# Nanobody design against a Flavobacterium GreA/GreB domain protein

The target was a transcription elongation factor GreA/GreB C-terminal domain-containing protein from Flavobacterium.

Target sequence: MNPIPTLTLNDYTILRDLIKNNTDARIAKEVNQLSSELNRAIIDKTDKPIAETIVQINSNVEVEDIKTGQKLKIKIVLPRESNVKEGKISVFAPLSVALIGFSKNDEVVWEMPAGVKNIKIVEVTN

Starting nanobody, numbered sequentially along its chain: EVQLVESGGGQVETGGSLRLSCQASGSILSLRLVAWFRQRPGKEREFVATIYIKENTLTYGSSVKGRFTISRDNAKSTVYLQMNSLKPEDTAVYYCYADDGSDISWGQGTQVTVSS

Predicted complex (target, then binder):
């Protein structure tokens, strides 16, 4: 069910550098999950801007819980820029890993301790 | 982890040519891709060229397309960047980058200076 993520080479290298340089053992699981997604990702081989509907580093993303219709707005940021009160969610957060590289109107699975949540990407602003 | 060593940088006049080399510590045939990036003074690192090893696909940044050529010599475990028609704006530290699908490596960088 999970689509294949698409990233620019620049974003891909930034994420790989973050994974390689991470020294925080408390997020090792999240780092491994992001690494697995990058392993299967398509790297956009064009020199043109990637489509504005694709979730990238620094995207503002609105998602909708498919079951409840509940909406959530976040911004995907580098770890040092994380601020949950401002809706700025680290690239290592499970929600960010579920969204990065996917497009507006994609449906993705967000795994939580209580189970899985199906979410739809309803808006992406870059 | 593969180790990468760049060489071939230097100073050249506008319109000149240089060939950069990136030697890998192991076979490049096991890599997913090898790429060149550059960092111009005061600017962020930017993509220059990539070779995808299995597919043998070459890609180039728009500012270098038609002037730069990426290539490889598998026997020497080396990737090259042939830079022709050089301009002052090509002045930068050029970095080799390799990815084996699960881990990455950067070289130390080699300085290219293009004088007017």

All structures here were modeled, so every effect on binding is a prediction rather than a measurement.

1. Leu33Trp in CDR1 and Thr50Arg in CDR2 together ranked far lower than the starting design, which remained the reference. The binder's Leu33 had only grazed target Ile43, and its Thr50 target Leu9. The mutant could not be placed reliably on the target, perhaps because there was too little room for two much larger side chains.

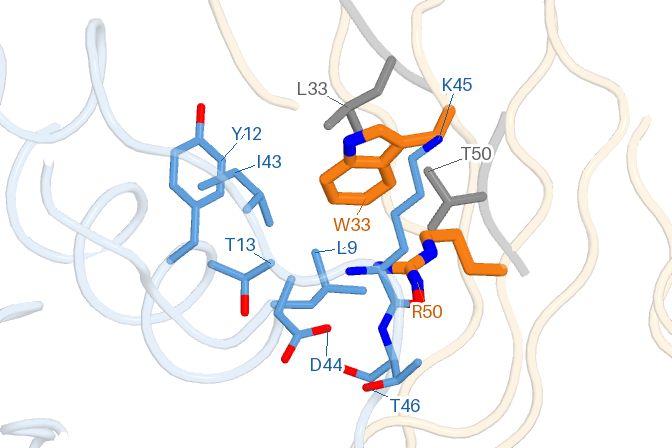
Thr50Arg and Leu33Trp near target Leu9, Tyr12 and Ile43, with old side chains gray, new ones orange and target residues blue. Dashes in these pictures mark polar contacts in a single prediction; the description keeps to bonds found in a majority of the models.

2. With Arg32Lys in CDR1 and Glu55Asp in CDR2, the mutant ranked higher and became the reference. The binder's Arg32 had hydrogen-bonded to the backbone of target Ala41 and rested against Ile43, but lay near the like-charged Arg16. Lysine gave up those contacts and that close charge pairing. The shorter Asp55 turned a glancing contact with target Lys45 into a salt bridge. Either change could have helped.

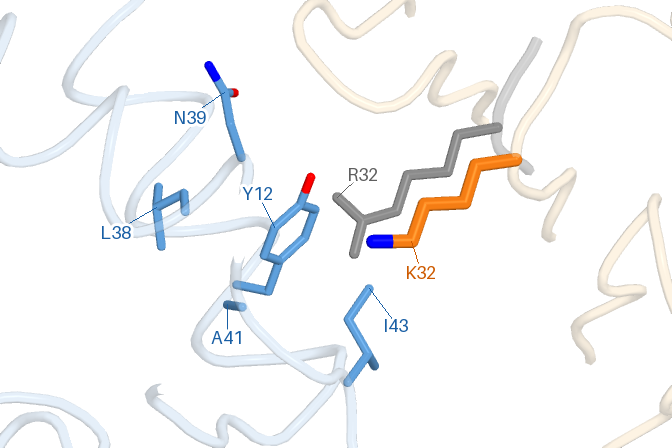
Arg32Lys beside target Tyr12, Ala41 and Ile43.

3. Thr57Trp in CDR2 and Tyr97Val in CDR3 ranked far lower. The binder's Thr57 had brushed target Lys45, while Tyr97 lay against Thr13 on the target helix. No dependable complex emerged. Valine may have been too short to cover Thr13, though the bulky tryptophan could also have been responsible.

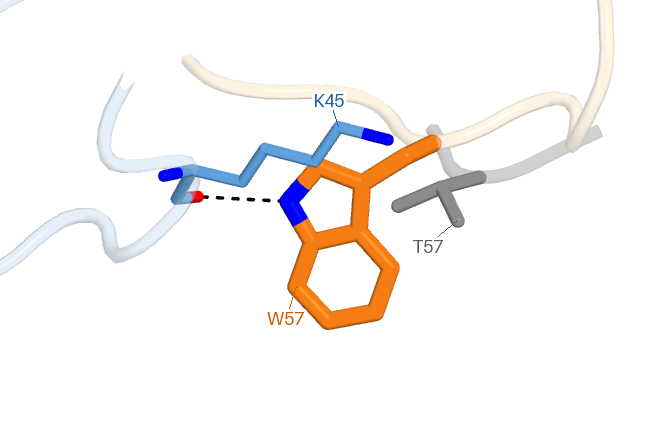
Thr57Trp beside target Lys45.

4. Combining Asp55Gly with the CDR3 swaps Gly101Asp and Ile104Lys gave a far lower rank and an uncertain binding position. The mutant removed the acid paired with target Lys45, the glycine whose backbone bonded to target Arg16, and the isoleucine lying across Arg16 and Asp17. The new lysine may also have been repelled by target Arg16 and Lys20.

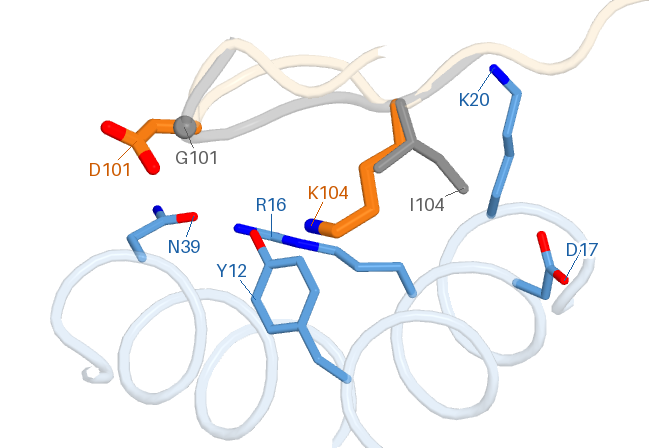
Ile104Lys and Gly101Asp, overlaid on the earlier pose, near target Arg16, Asp17 and Lys20.

5. Tyr52Arg in CDR2, paired with Ser102Gly in CDR3, ranked far lower. The binder's Tyr52 had leaned against target Lys45, and Ser102 had only skimmed Arg16 and Asn39. The mutant had no convincing placement. Arginine plausibly replaced useful ring contact with charge repulsion, while glycine may have loosened CDR3.

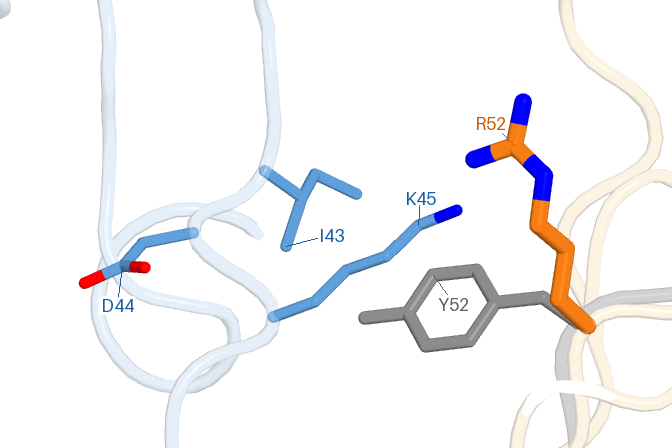
Tyr52Arg, overlaid on the earlier pose, near target Ile43, Asp44 and Lys45.

6. The mutant carrying Leu33Ile, Asp55Thr and Thr57Ala ranked far lower, and its position on the target was unresolved. Threonine could not keep the salt bridge to target Lys45. The binder's Leu33 had made only faint contact with target Leu9 and Ile43, and Thr57 with Lys45, so the old contacts did not fully explain so large a drop.

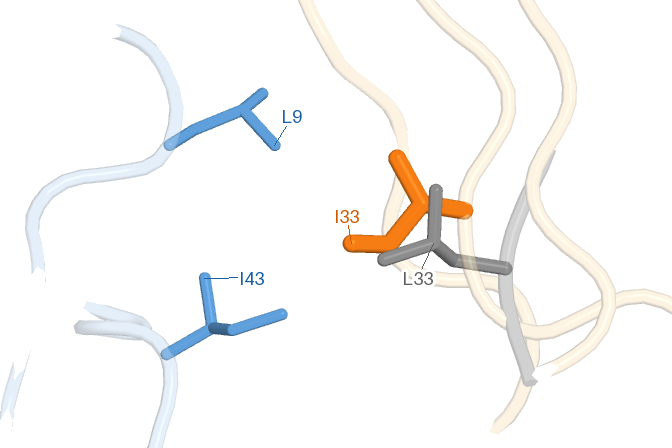
Leu33Ile beside target Leu9 and Ile43.

7. Tyr52Thr with Tyr97Val also ranked far lower. Short, branched side chains replaced the rings that had covered target Lys45 and Thr13, and no reliable complex was found. Lost surface contact was a plausible cause, although neither swap was tested alone.

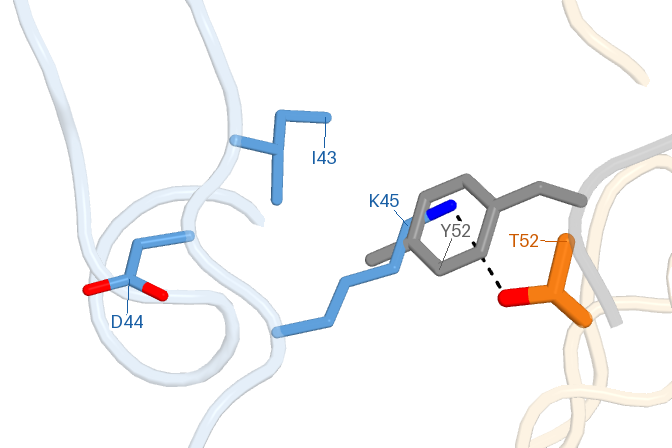
Tyr52Thr near target Ile43, Asp44 and Lys45.

8. Lys32Arg and Ile104Ser ranked higher, and both were carried into the new reference. The restored arginine hydrogen-bonded to target Tyr12 and settled against Ile43. Serine lost the isoleucine's contact with target Arg16 and Asp17 but kept the backbone bond to Lys20. Elsewhere, binder Leu33 closed onto target Leu9 and Trp106 onto Thr13, suggesting a better overall seating.

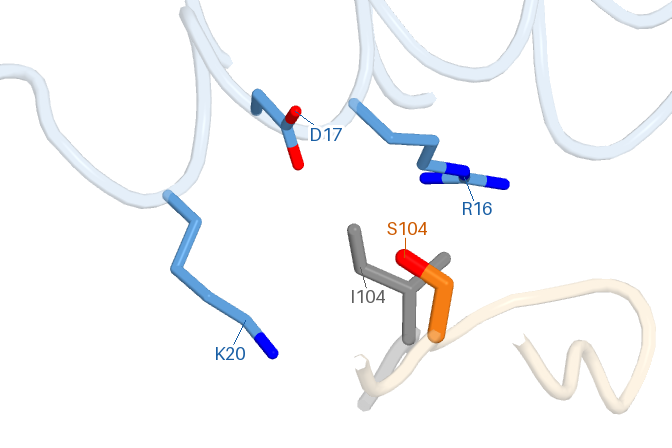
Ile104Ser beside target Arg16, Asp17 and Lys20.

9. Swapping in Arg32Leu and Ser104Gln sent the rank far lower. Leucine could not hydrogen-bond to target Tyr12 and made no lasting target contact. Glutamine reached target Arg16 and kept the backbone bond to Lys20. However, binder Gly101 and Ser102 lost their backbone bonds to Arg16, and Asp103 its salt bridge to Lys20. One added contact apparently could not replace that polar network.

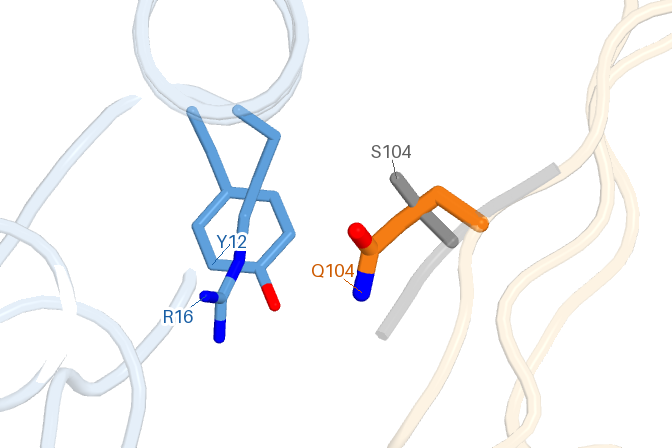
Ser104Gln beside target Tyr12 and Arg16.

10. Tyr52Ile and Ser102Thr produced a far lower rank. Isoleucine scarcely reached target Lys45, and threonine lost the backbone bond to target Arg16. The interface also shifted: binder Arg32 left Ile43 and came near the like-charged Arg16, while Leu33 and Thr50 lost their hold on target Leu9. New contacts from binder Leu33 to Tyr12 and Phe47 to Lys45 did not appear to compensate.

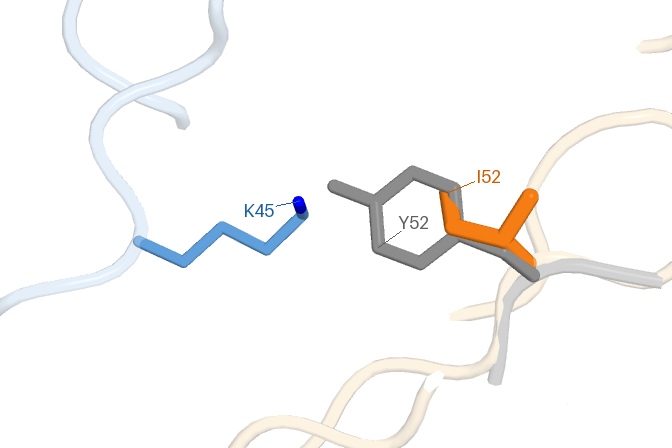
Tyr52Ile beside target Lys45, with the old binder overlaid on the new pose.

11. The Asp55Glu and Ser104Phe mutant ranked lower. Glutamate preserved the salt bridge to target Lys45. Phenylalanine lay against target Arg16 and Lys20, but the backbone bond to Lys20 disappeared. So did the bonds from binder Gly101 and Ser102 to Arg16 and the close fit of Asp99 against target Tyr12. The ring may have displaced CDR3 from the helix.

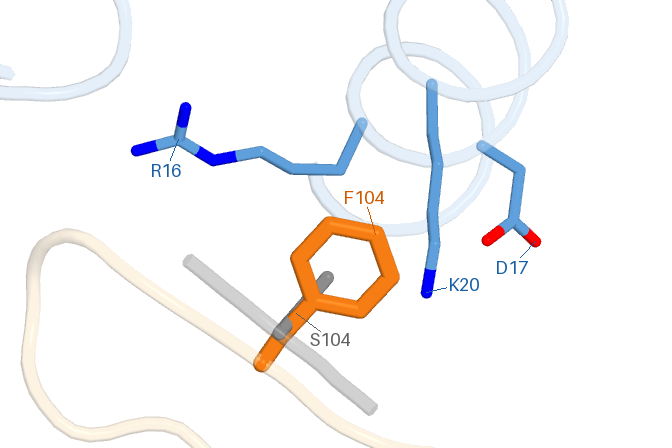
Ser104Phe beside target Arg16, Asp17 and Lys20.

12. Tyr52Trp, Tyr97Leu and Ser104Ile together ranked higher and became the reference. The broader tryptophan ring spanned target Ile43 as well as Lys45, although binder Thr59 lost its close contact with Lys45. Leucine still covered target Thr13, showing that a ring was not required there. Isoleucine lay along target Tyr12, Thr13 and Arg16 while retaining the backbone bond to Lys20. The gain plausibly came from added nonpolar contact, but could not be assigned to one swap.

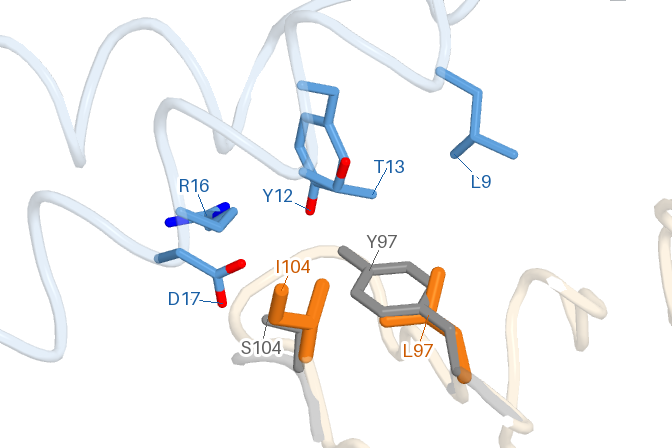
Ser104Ile and Tyr97Leu beside target Leu9, Tyr12, Thr13 and Arg16.

13. Asp99Tyr and Ser102Gly, both in CDR3, ranked far lower. Tyrosine kept the hydrogen bond and close contact with target Tyr12 and also reached Ile43, but binder Arg32 lost its contacts with both. The backbone bonds from binder positions 101 and 102 to target Arg16 were gone too. The ring may have crowded out Arg32, or glycine may have unsettled the loop.

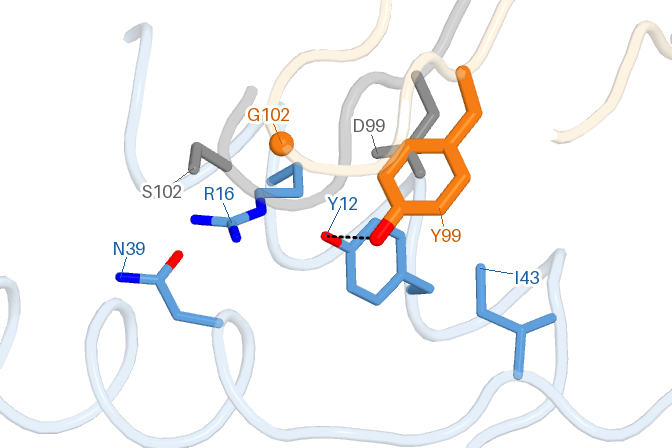
Asp99Tyr and Ser102Gly near target Tyr12, Arg16 and Ile43.

14. Replacing two CDR3 acids through Asp99Ser and Asp103Ile left the mutant ranked far lower. Serine only grazed target Tyr12, where aspartate had hydrogen-bonded, and isoleucine gave up the salt bridge to target Lys20 without gaining a steady contact. Binder Arg32 also lost its bond to Tyr12, hinting that Asp99 helped position it.

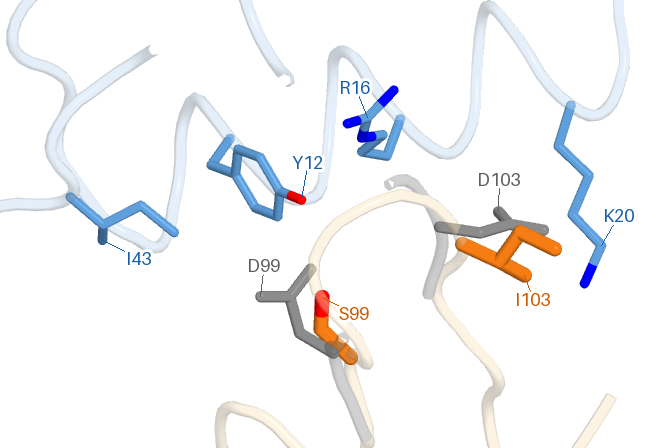
Asp99Ser and Asp103Ile near target Tyr12, Arg16 and Lys20.

15. Arg32Leu, Asp55Glu and Ile104Phe ranked far lower, with no trustworthy placement. Leucine removed the side chain bonded to target Tyr12, and phenylalanine replaced the isoleucine fitted along the target helix. Both had appeared in lower-ranked mutants before. Glutamate seemed a less likely cause, since it had bridged to target Lys45 in mutant 11.

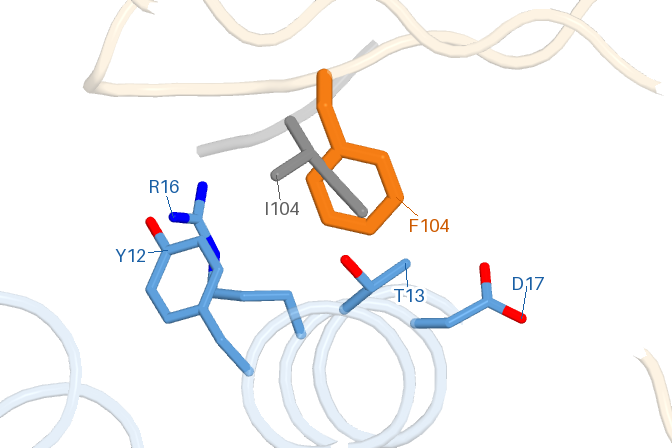
Ile104Phe beside target Tyr12, Thr13, Arg16 and Asp17.

16. A far lower rank followed Trp52Glu and Thr59Glu in CDR2. Glu52 formed a salt bridge with target Lys45 but lost the tryptophan's contact with Ile43, and Glu59 lay against Lys45 where threonine had met target Asp47. Binder Asp55 lost its own bridge, Arg32 left target Ile43 and Leu33 left Leu9. The extra acids seemed to compete for one lysine at the expense of nonpolar contact.

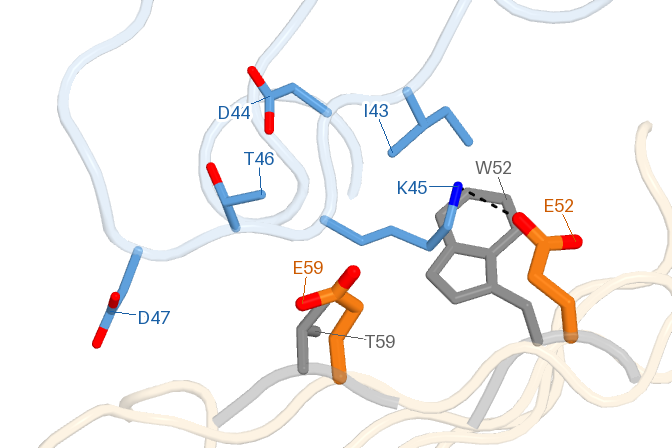
Trp52Glu and Thr59Glu beside target Ile43, Lys45 and Asp47.

17. The mutant with Thr50Leu, Asp55Gly and Ser102Arg ranked lower. Leucine, like threonine, merely brushed target Leu9, and arginine kept the backbone bond to target Arg16. Glycine's loss of the salt bridge to target Lys45 was the clearest change and a likely contributor.

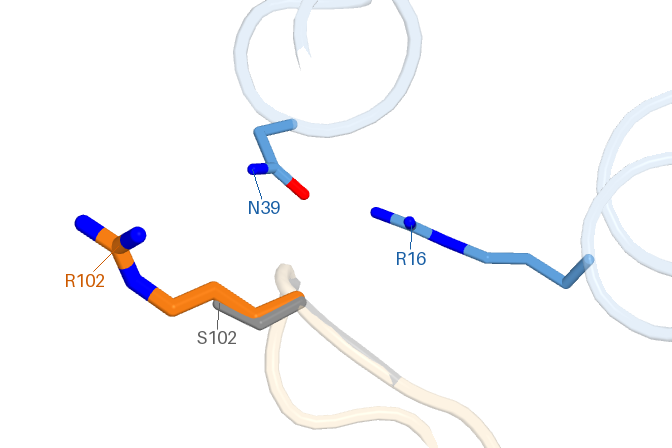
Ser102Arg beside target Arg16 and Asn39.

18. Asp55Pro, Thr57Tyr and Thr59Ser, all in CDR2, ranked lower. Proline gave up the salt bridge to target Lys45, and serine made only light contact where threonine had rested on target Asp47. Tyrosine gained contact with Lys45, but apparently too little to offset those losses.

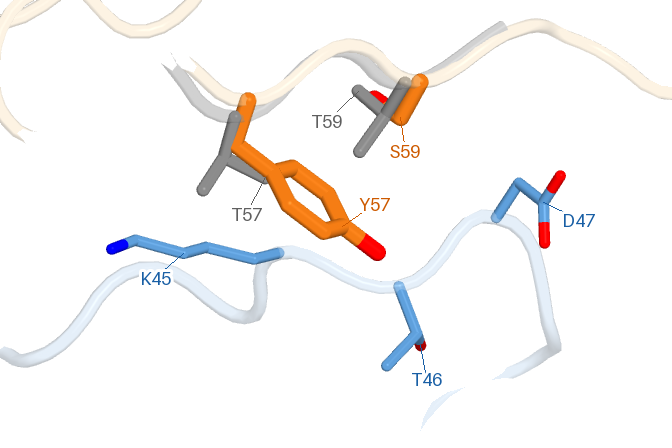
Thr59Ser and Thr57Tyr beside target Lys45, Thr46 and Asp47.

Mutant 12 was the best design overall, ranking far higher than the start with a confidently predicted interface. Its net swaps were Tyr52Trp, Glu55Asp and Tyr97Leu, since positions 32 and 104 had returned to their starting residues.

Final sequence: EVQLVESGGGQVETGGSLRLSCQASGSILSLRLVAWFRQRPGKEREFVATIWIKDNTLTYGSSVKGRFTISRDNAKSTVYLQMNSLKPEDTAVYYCLADDGSDISWGQGTQVTVSS

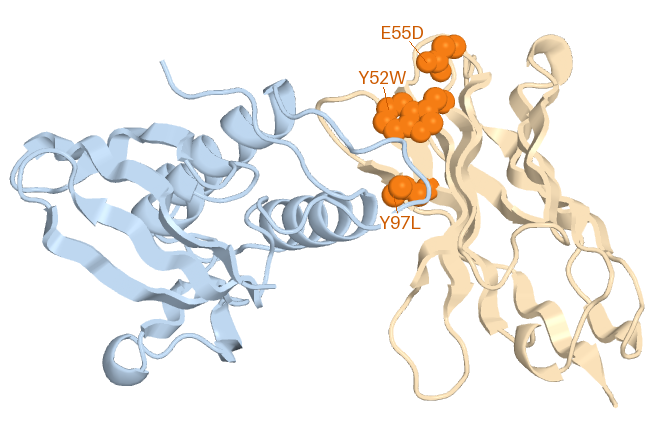
The whole final complex, with the target pale blue, the binder pale orange and side chains that differ from the start as orange spheres.

Along the target helix, the predictions favored nonpolar cover for Leu9 and Thr13, supplied by binder Leu33, Phe37, Phe47 and Leu97, with tyrosine also acceptable at 97. They favored hydrogen bonds to target Tyr12 from Arg32 and Asp99, a salt bridge from Asp103 to target Lys20, and a CDR3 shape that let the backbone at 101, 102 and 104 bond to Arg16 and Lys20. Isoleucine or serine suited position 104. Framework Arg45 and Trp106 supplied polar partners for target Asp17.

At the target's Ile43 to Asp47 loop, the predictions favored a large aromatic at binder position 52 and an acid at 55 facing Lys45, with Thr59 and framework Lys65 meeting Asp47. They disfavored mutants with a nonaromatic residue at 52, leucine at 32, valine at 97, or phenylalanine, glutamine or lysine at 104, as well as those that removed the acids at 55, 99 or 103. Because every swap came with others, these preferences remained inferences from combinations.